Side-chain changes in a minibinder for UDP-N-acetylglucosamine 2-epimerase

The starting design is an 88-residue minibinder modelled against UDP-N-acetylglucosamine 2-epimerase. All structures and binding effects described here are computed, not measured.

Target sequence: MRKICVVTGTRAEYGLLRFMIERIRNSPKLDLQVIAAGMHLSPEFGLTYREIEKDGFRIDRKVEMLLSSDTSVGIAKSMGLAMIGFADVFDELKPDLLLVLGDRYEIFAASSSAMITRIPIAHLHGGEITEGAFDEAIRHSITKMSHIHFVAT

Starting design: RMKLSLRLAPNSGGRTFIVVRAEEDGDTENARDTVIAFDSPEKARRARAPIARVVEAFNAGPVDPRETIDEQAGRAPRDLVLAVLESA

Structure prediction before any mutation:
Amino acid sequence: MRKICVVTGTRAEYGLLRFMIERIRNSPKLDLQVIAAGMHLSPEFGLTYREIEKDGFRIDRKVEMLLSSDTSVGIAKSMGLAMIGFADVFDELKPDLLLVLGDRYEIFAASSSAMITRIPIAHLHGGEITEGAFDEAIRHSITKMSHIHFVAT
Amino acid sequence: RMKLSLRLAPNSGGRTFIVVRAEEDGDTENARDTVIAFDSPEKARRARAPIARVVEAFNAGPVDPRETIDEQAGRAPRDLVLAVLESA
């Protein structure tokens, strides 16, 4: 069965992904893997990975990446930690395809690690709520790294 | 009722596109597109038959009279993504 690895870093990303995650789990051809990263692992934001578990999905790995700084240096360092963590997780789980949604920096880190480790990427356009000064550049970069890209108009 | 149609779009930027349009009969102004971009023509070719089967099943399937137009249109993108994931 083809291993589809879904990465989610925020409650909002999970909300958009949940129905697709359920469809992948129920597919007789696909094997679901779920990685929780980013804000899902923040105690200050309520450890929202617990909502994933409450919905009945197993989280295969958690990638710790948060630093307490929201400066550009802090975000860059958090991306570094994320890339290190994703590299190890991808080596363990050996996904056949990474499925990501949106353009947050943790998604950029996951996509970058997948690209270097030669895991194909399917990217879903997040649509609307993208915040941050460099989200367009991240979006174009992930699109460029992606093997399959989905946009709804 | 919503109907789906499949078309290949012109290659652009080194990518091959399959577009699936959802529209009601006689209402092209409110059509909704799902654009699927592949980094190679071969990937698009492999996905074309699975995508076509989603289109055919959607168009031939029953319509739930309690389902809104938005709910009806919203089913298509998830089915299309799943078909592509299963074909890749």
């Amino acid at each position: 069965m083809r291993k589809i690895c879904v990465v989610t870093g925020t409650r909002a990303e999970y909300g958009l992904l949940r129905f697709m995650i359920e469809r992948i789990r129920n597919s007789p051809k696909l094997d679901l893997q779920v990685i929780a990263a980013g804000m899902h692992l923040s105690p200050e934001f309520g450890l929202t990975y617990r909502e994933i578990e409450k919905d009945g999905f197993r989280i295969d790995r958690k990638v710790e990446m948060l630093l307490s700084s929201d400066t550009s240096v802090g975000i860059a360092k958090s991306m570094g930690l994320a890339m290190i963590g994703f590299a190890d997780v991808f080596d363990e789980l050996k996904p056949d395809l990474l499925l990501v949604l949106g353009d947050r920096y943790e998604i950029f880190a996951a996509s970058s690690s997948a690209m270097i480790t030669r895991i194909p990427i399917a990217h879903l356009h997040g649509g609307e709520i993208t915040e941050g000064a460099f989200d367009e550049a991240i979006r174009h970069s992930i699109t460029k790294m992606s093997h399959i890209h989905f946009v709804a108009t | 009722r919503m109907k789906l149609s499949l078309r290949l779009a012109p290659n652009s930027g080194g990518r091959t596109f399959i577009v699936v349009r959802a529209e009601e009969d006689g209402d092209t102004e409110n059509a909704r597109d799902t654009v699927i971009a592949f980094d190679s023509p071969e990937k698009a070719r492999r996905a074309r038959a699975p995508i076509a089967r989603v289109v055919e099943a959607f168009n031939a399937g029953p319509v739930d009279p309690r389902e809104t137009i938005d709910e009806q249109a919203g089913r298509a993108p998830r089915d299309l993504v799943l078909a592509v994931l299963e074909s890749a």

The binder's third strand runs alongside the target, with the backbones of D33, V35, A37 and the following loop residue D39 hydrogen-bonded to target T153, V151, H149 and H147, respectively. Between them, binder I36 and F38 rest against target F150 and I148.

The binder's second helix lays V81, L82, V84 and L85 on a hydrophobic surface that includes target M20, I24, L124, I148 and F150. Nearby, binder D79 forms a salt bridge with target R23, and binder E86 hydrogen-bonds to target S27. Each step below alters the parent, meaning the best design so far.

1. After R32S, the predicted affinity for the target is about the same. Binder R32, on the third strand, only grazes target T153, and serine does likewise. The long, charged side chain appears to contribute little, and the parent is kept.

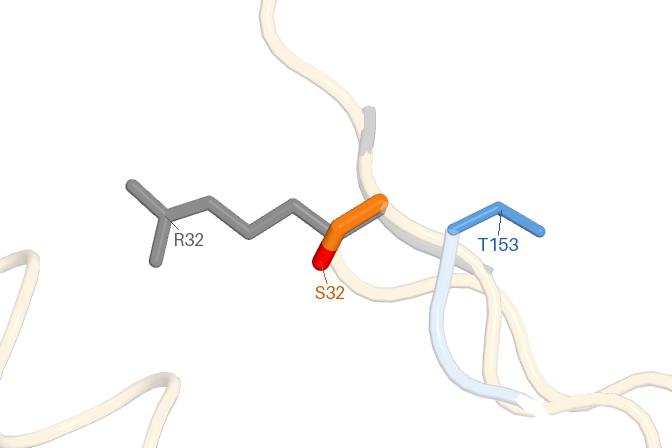
R32S beside target T153, with the old side chain in gray, the new one in orange and target residues in blue. Only one of the repeated predictions is pictured each time, with dashes for its possible hydrogen bonds; the description keeps to bonds found in a majority of the models.

2. According to the structural model, L85T greatly decreases binding. In the second helix, L85 lies against target I24 and makes a backbone hydrogen bond to target R2. Threonine loses both and touches target I4 instead. Being shorter, partly polar and less suited to a helix, it probably fills this hydrophobic site poorly. Leucine stays.

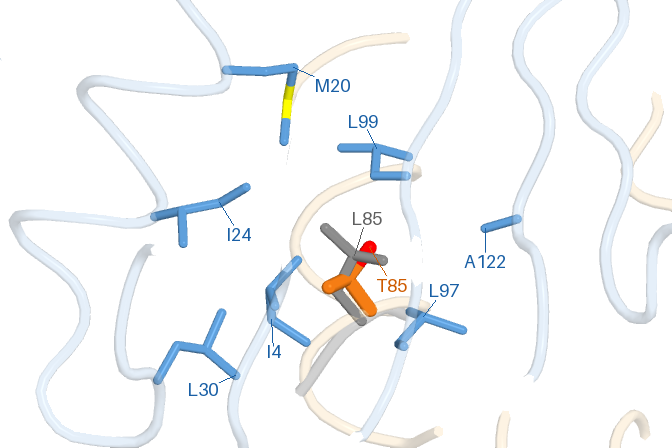
L85T among target I4, M20, I24, L30, L97, L99 and A122.

3. Computationally, the binder carrying I36R binds much less favorably than the parent. I36 extends from the third strand onto target F150. With arginine, the model cannot place the binder reliably, so the new contacts are unknown. A likely cause is the cost of putting a long, charged group against a nonpolar surface. The change is dropped.

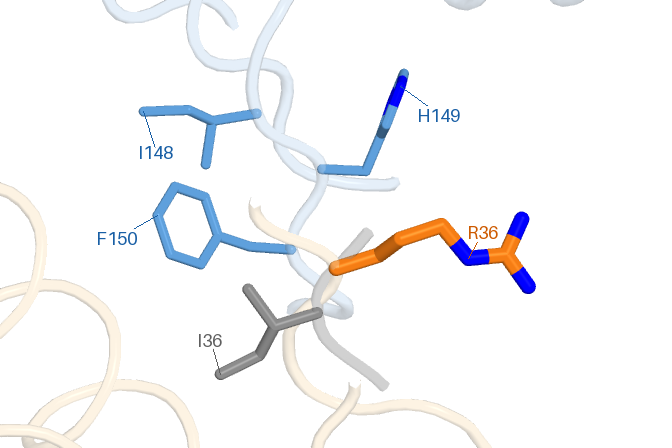
I36R with target I148, H149 and F150.

4. After V35H, the expected affinity is essentially unchanged. Binder V35 pairs with target V151 through the backbone, and histidine preserves that pairing. A main-chain bond can survive a quite different side chain, which may explain the tolerance. The parent remains.

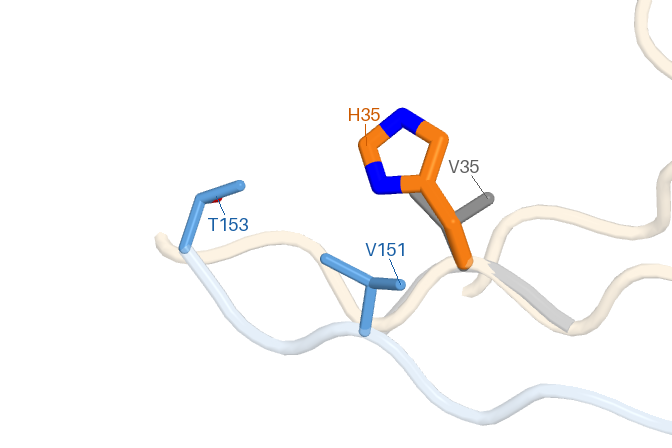
V35H near target V151 and T153.

5. In the model, A37T leaves binding largely unaffected. Alanine and threonine make the same backbone hydrogen bond with target H149. Threonine suits a strand, but its extra methyl and hydroxyl find no new partner on the target, and the change is not adopted.

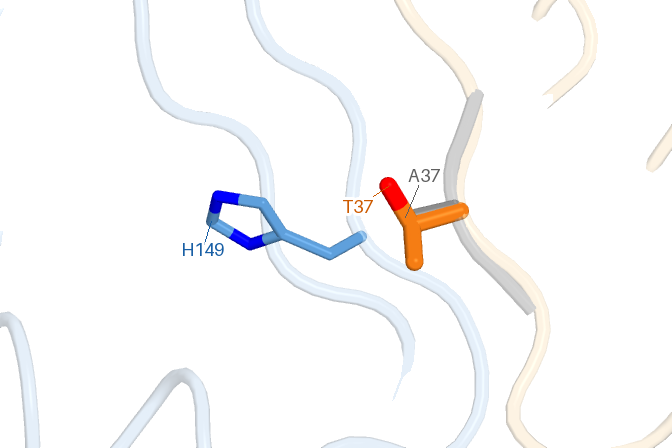
A37T beside target H149.

6. The binder carrying P77H is computed to bind more favorably than the parent. P77, in the second helix, has no lasting contact with the target, whereas histidine reaches target A152. Binder R78 also gains a contact with target M20. The larger ring may extend the interface, and removing proline may let the helix settle differently. This design becomes the parent.

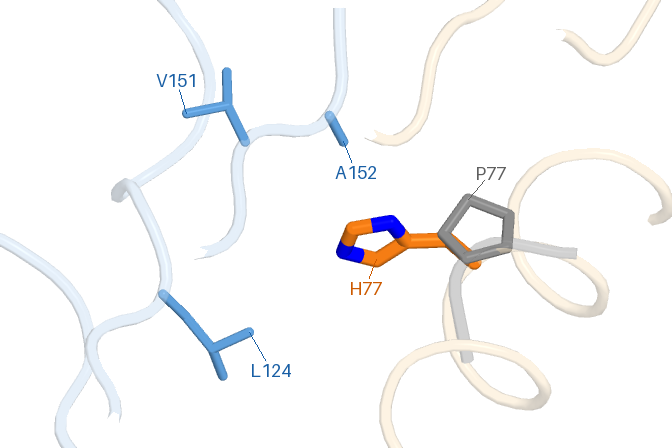
P77H with target L124, V151 and A152.

7. After D79Y, the predicted affinity stays about level. Binder D79 gives up its salt bridge with target R23, and the tyrosine lies against that arginine instead, while binder R78 loses touch with target M20. An aromatic ring can be a good partner for arginine, so one interaction may compensate for the other. Aspartate is retained.

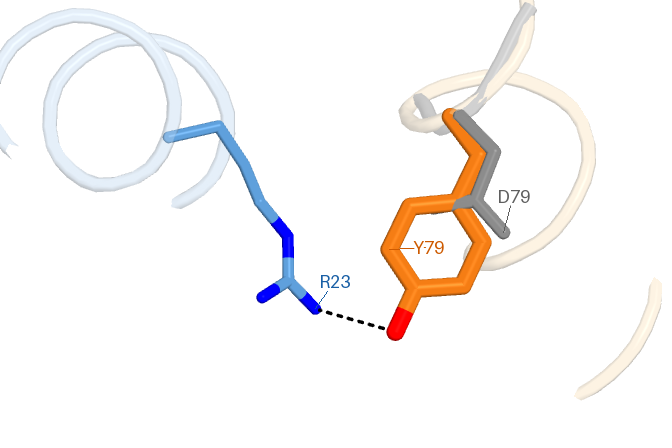
D79Y beside target R23.

8. According to the model, V20T increases binding. This position is on the binder's second strand, and neither residue contacts the target consistently. Elsewhere, binder A37 gains side-on contact with target H149, while binder R15 loses its hydrogen bonds to the backbone of target T143 and S146. These shifts do not clearly explain the gain, which may arise indirectly through the binder's fold. The new parent carries both P77H and V20T.

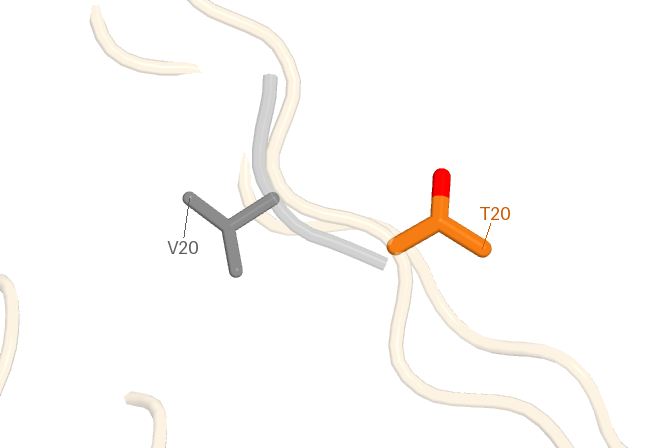
V20T, with no target residue near enough to be drawn.

9. Computationally, the binder carrying E86D binds far less well than the parent. E86, in the second helix, hydrogen-bonds to target S27 and leans on K29 and L30. Aspartate keeps the S27 and K29 contacts and adds a backbone hydrogen bond to target R2, but no longer meets L30. Since the charge is unchanged, the penalty plausibly reflects aspartate's shorter reach or weaker preference for helices. Glutamate stays.

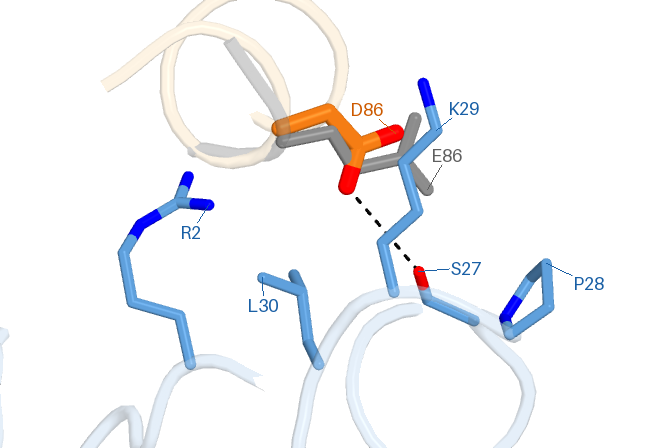
E86D with target R2, S27, P28, K29 and L30.

10. After T34V, the computed affinity is much the same. Binder T34, on the third strand, only brushes target V151. The similarly shaped valine brushes V151 and A152, while binder H77 loses its contact with A152. Replacing the hydroxyl with a methyl seems to gain little at so loose a contact, and the parent stands.

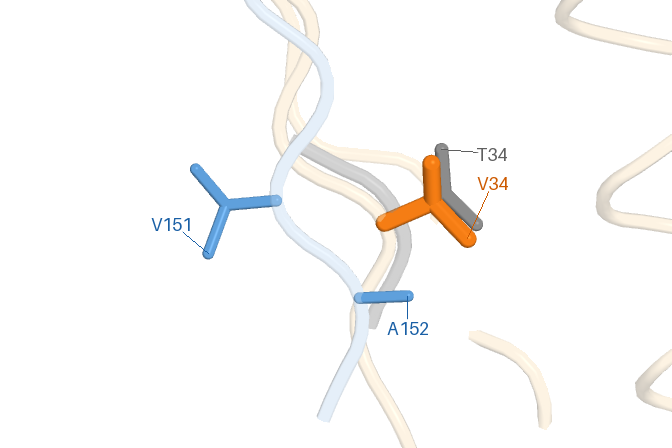
T34V near target V151 and A152.

11. The model predicts that D25N leaves binding about where it was. The position lies in a binder loop, and neither side chain holds a contact with the target. Its negative charge appears unimportant to the interface, and the change is set aside.

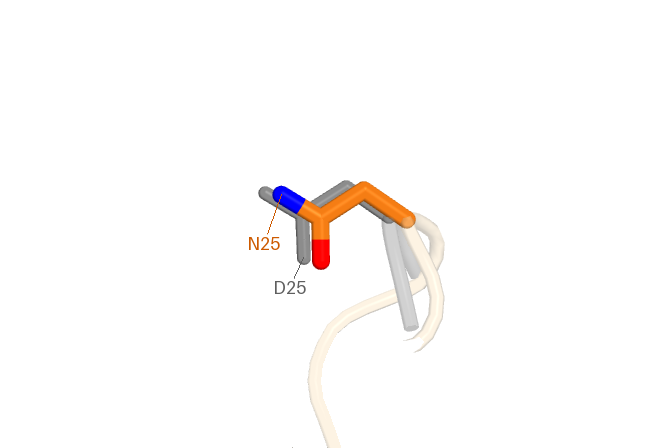
D25N, with no target residue within drawing range.

12. The binder carrying A37P is predicted to bind much more weakly than the parent. Proline still touches target H149, but the backbone hydrogen bond is gone, as is the contact between binder H77 and target A152. Proline has no amide hydrogen to donate and fits poorly within a paired strand. Because threonine kept the bond and was tolerated in step 5, disrupted pairing is the likely cause. Alanine stays.

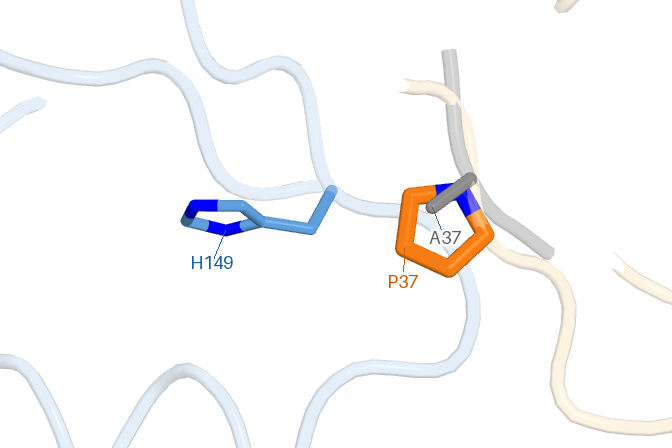
A37P beside target H149.

13. After D33W, the modelled affinity is about the same. Binder D33 bonds to target T153 through its backbone, and tryptophan keeps that arrangement without adding contacts. As at position 35, the main chain seems to do the work. The parent is unchanged.

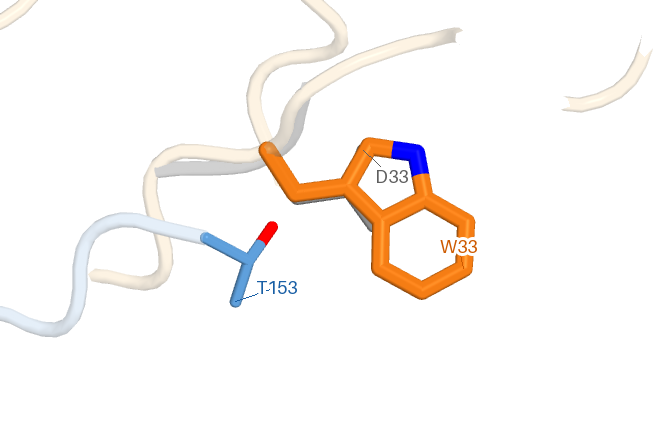
D33W beside target T153.

14. According to the structural model, L85Y sharply decreases binding. Tyrosine keeps the contact with target I24 and also reaches M20, L97, L99 and F150, while binder R32 comes to rest on target T153. However, the backbone hydrogen bond to target R2 is lost, and binder L82 leaves target M20. The bulky ring may displace the helix or bury its hydroxyl without a partner. Together with step 2, this suggests that a close nonpolar fit matters more than touching many residues. Leucine is retained.

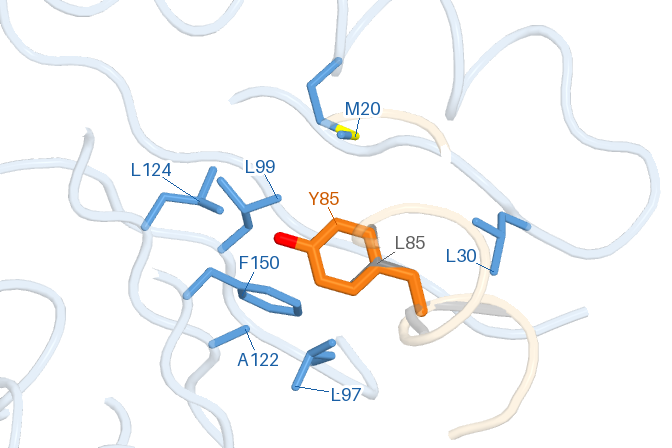
L85Y among target M20, L30, L97, L99, A122, L124 and F150.

15. Computationally, the binder carrying K43R binds comparably to the parent. K43, in the first helix, by now only skims target H147. Arginine keeps the positive charge and lightly touches target P120, H147 and I148, while binder H77 loses contact with target A152. These glancing contacts appear to add little, and the change is not kept.

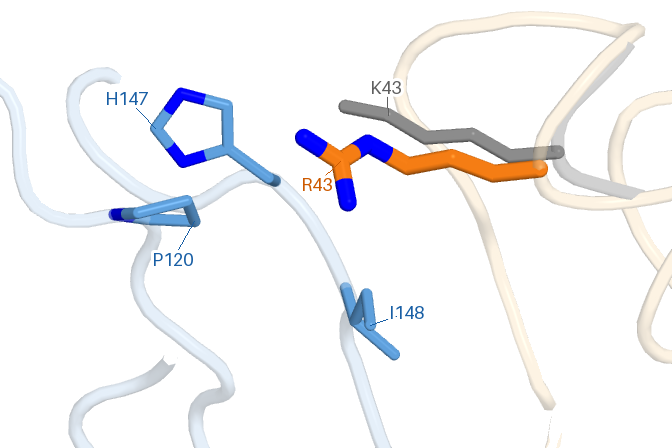
K43R with target P120, H147 and I148.

The best design is the one from step 8, carrying P77H and V20T. Its interface is modelled with confidence, and it is predicted to bind far better than the starting design.

Final design: RMKLSLRLAPNSGGRTFIVTRAEEDGDTENARDTVIAFDSPEKARRARAPIARVVEAFNAGPVDPRETIDEQAGRAHRDLVLAVLESA

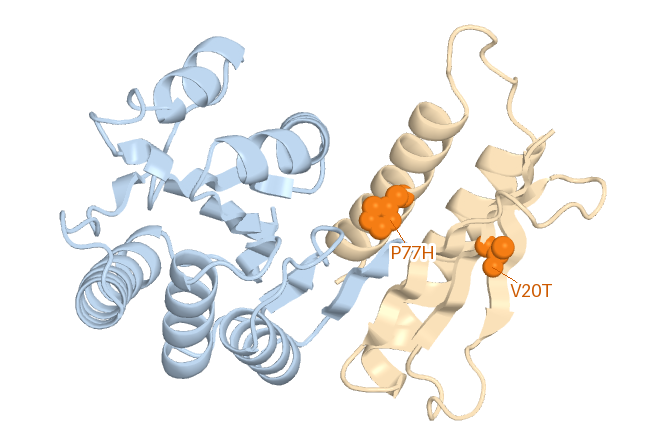
The final complex, with the target in pale blue, the binder in pale orange and the side chains changed from the start as orange spheres.

The predictions favor a binder that pairs a strand with target H147 to T153 and covers the adjacent hydrophobic surface with a helix. Binder positions 33, 35, 37 and 39 supply the backbone bonds. The first three tolerate other side chains, but proline at 37 should be avoided. Position 36, against target F150, favors nonpolar isoleucine over arginine. F38, V81, L82 and V84 also provide hydrophobic contact, although no step tests them.

In the helix, the predictions favor leucine at 85 over both smaller threonine and larger tyrosine, glutamate at 86 over aspartate, and histidine at 77 over proline. Position 79 can meet target R23 with either aspartate or tyrosine. Away from the interface, threonine is favored at binder position 20 for reasons that remain unclear, while the changes tried at the peripheral positions 25, 32, 34 and 43 make little predicted difference.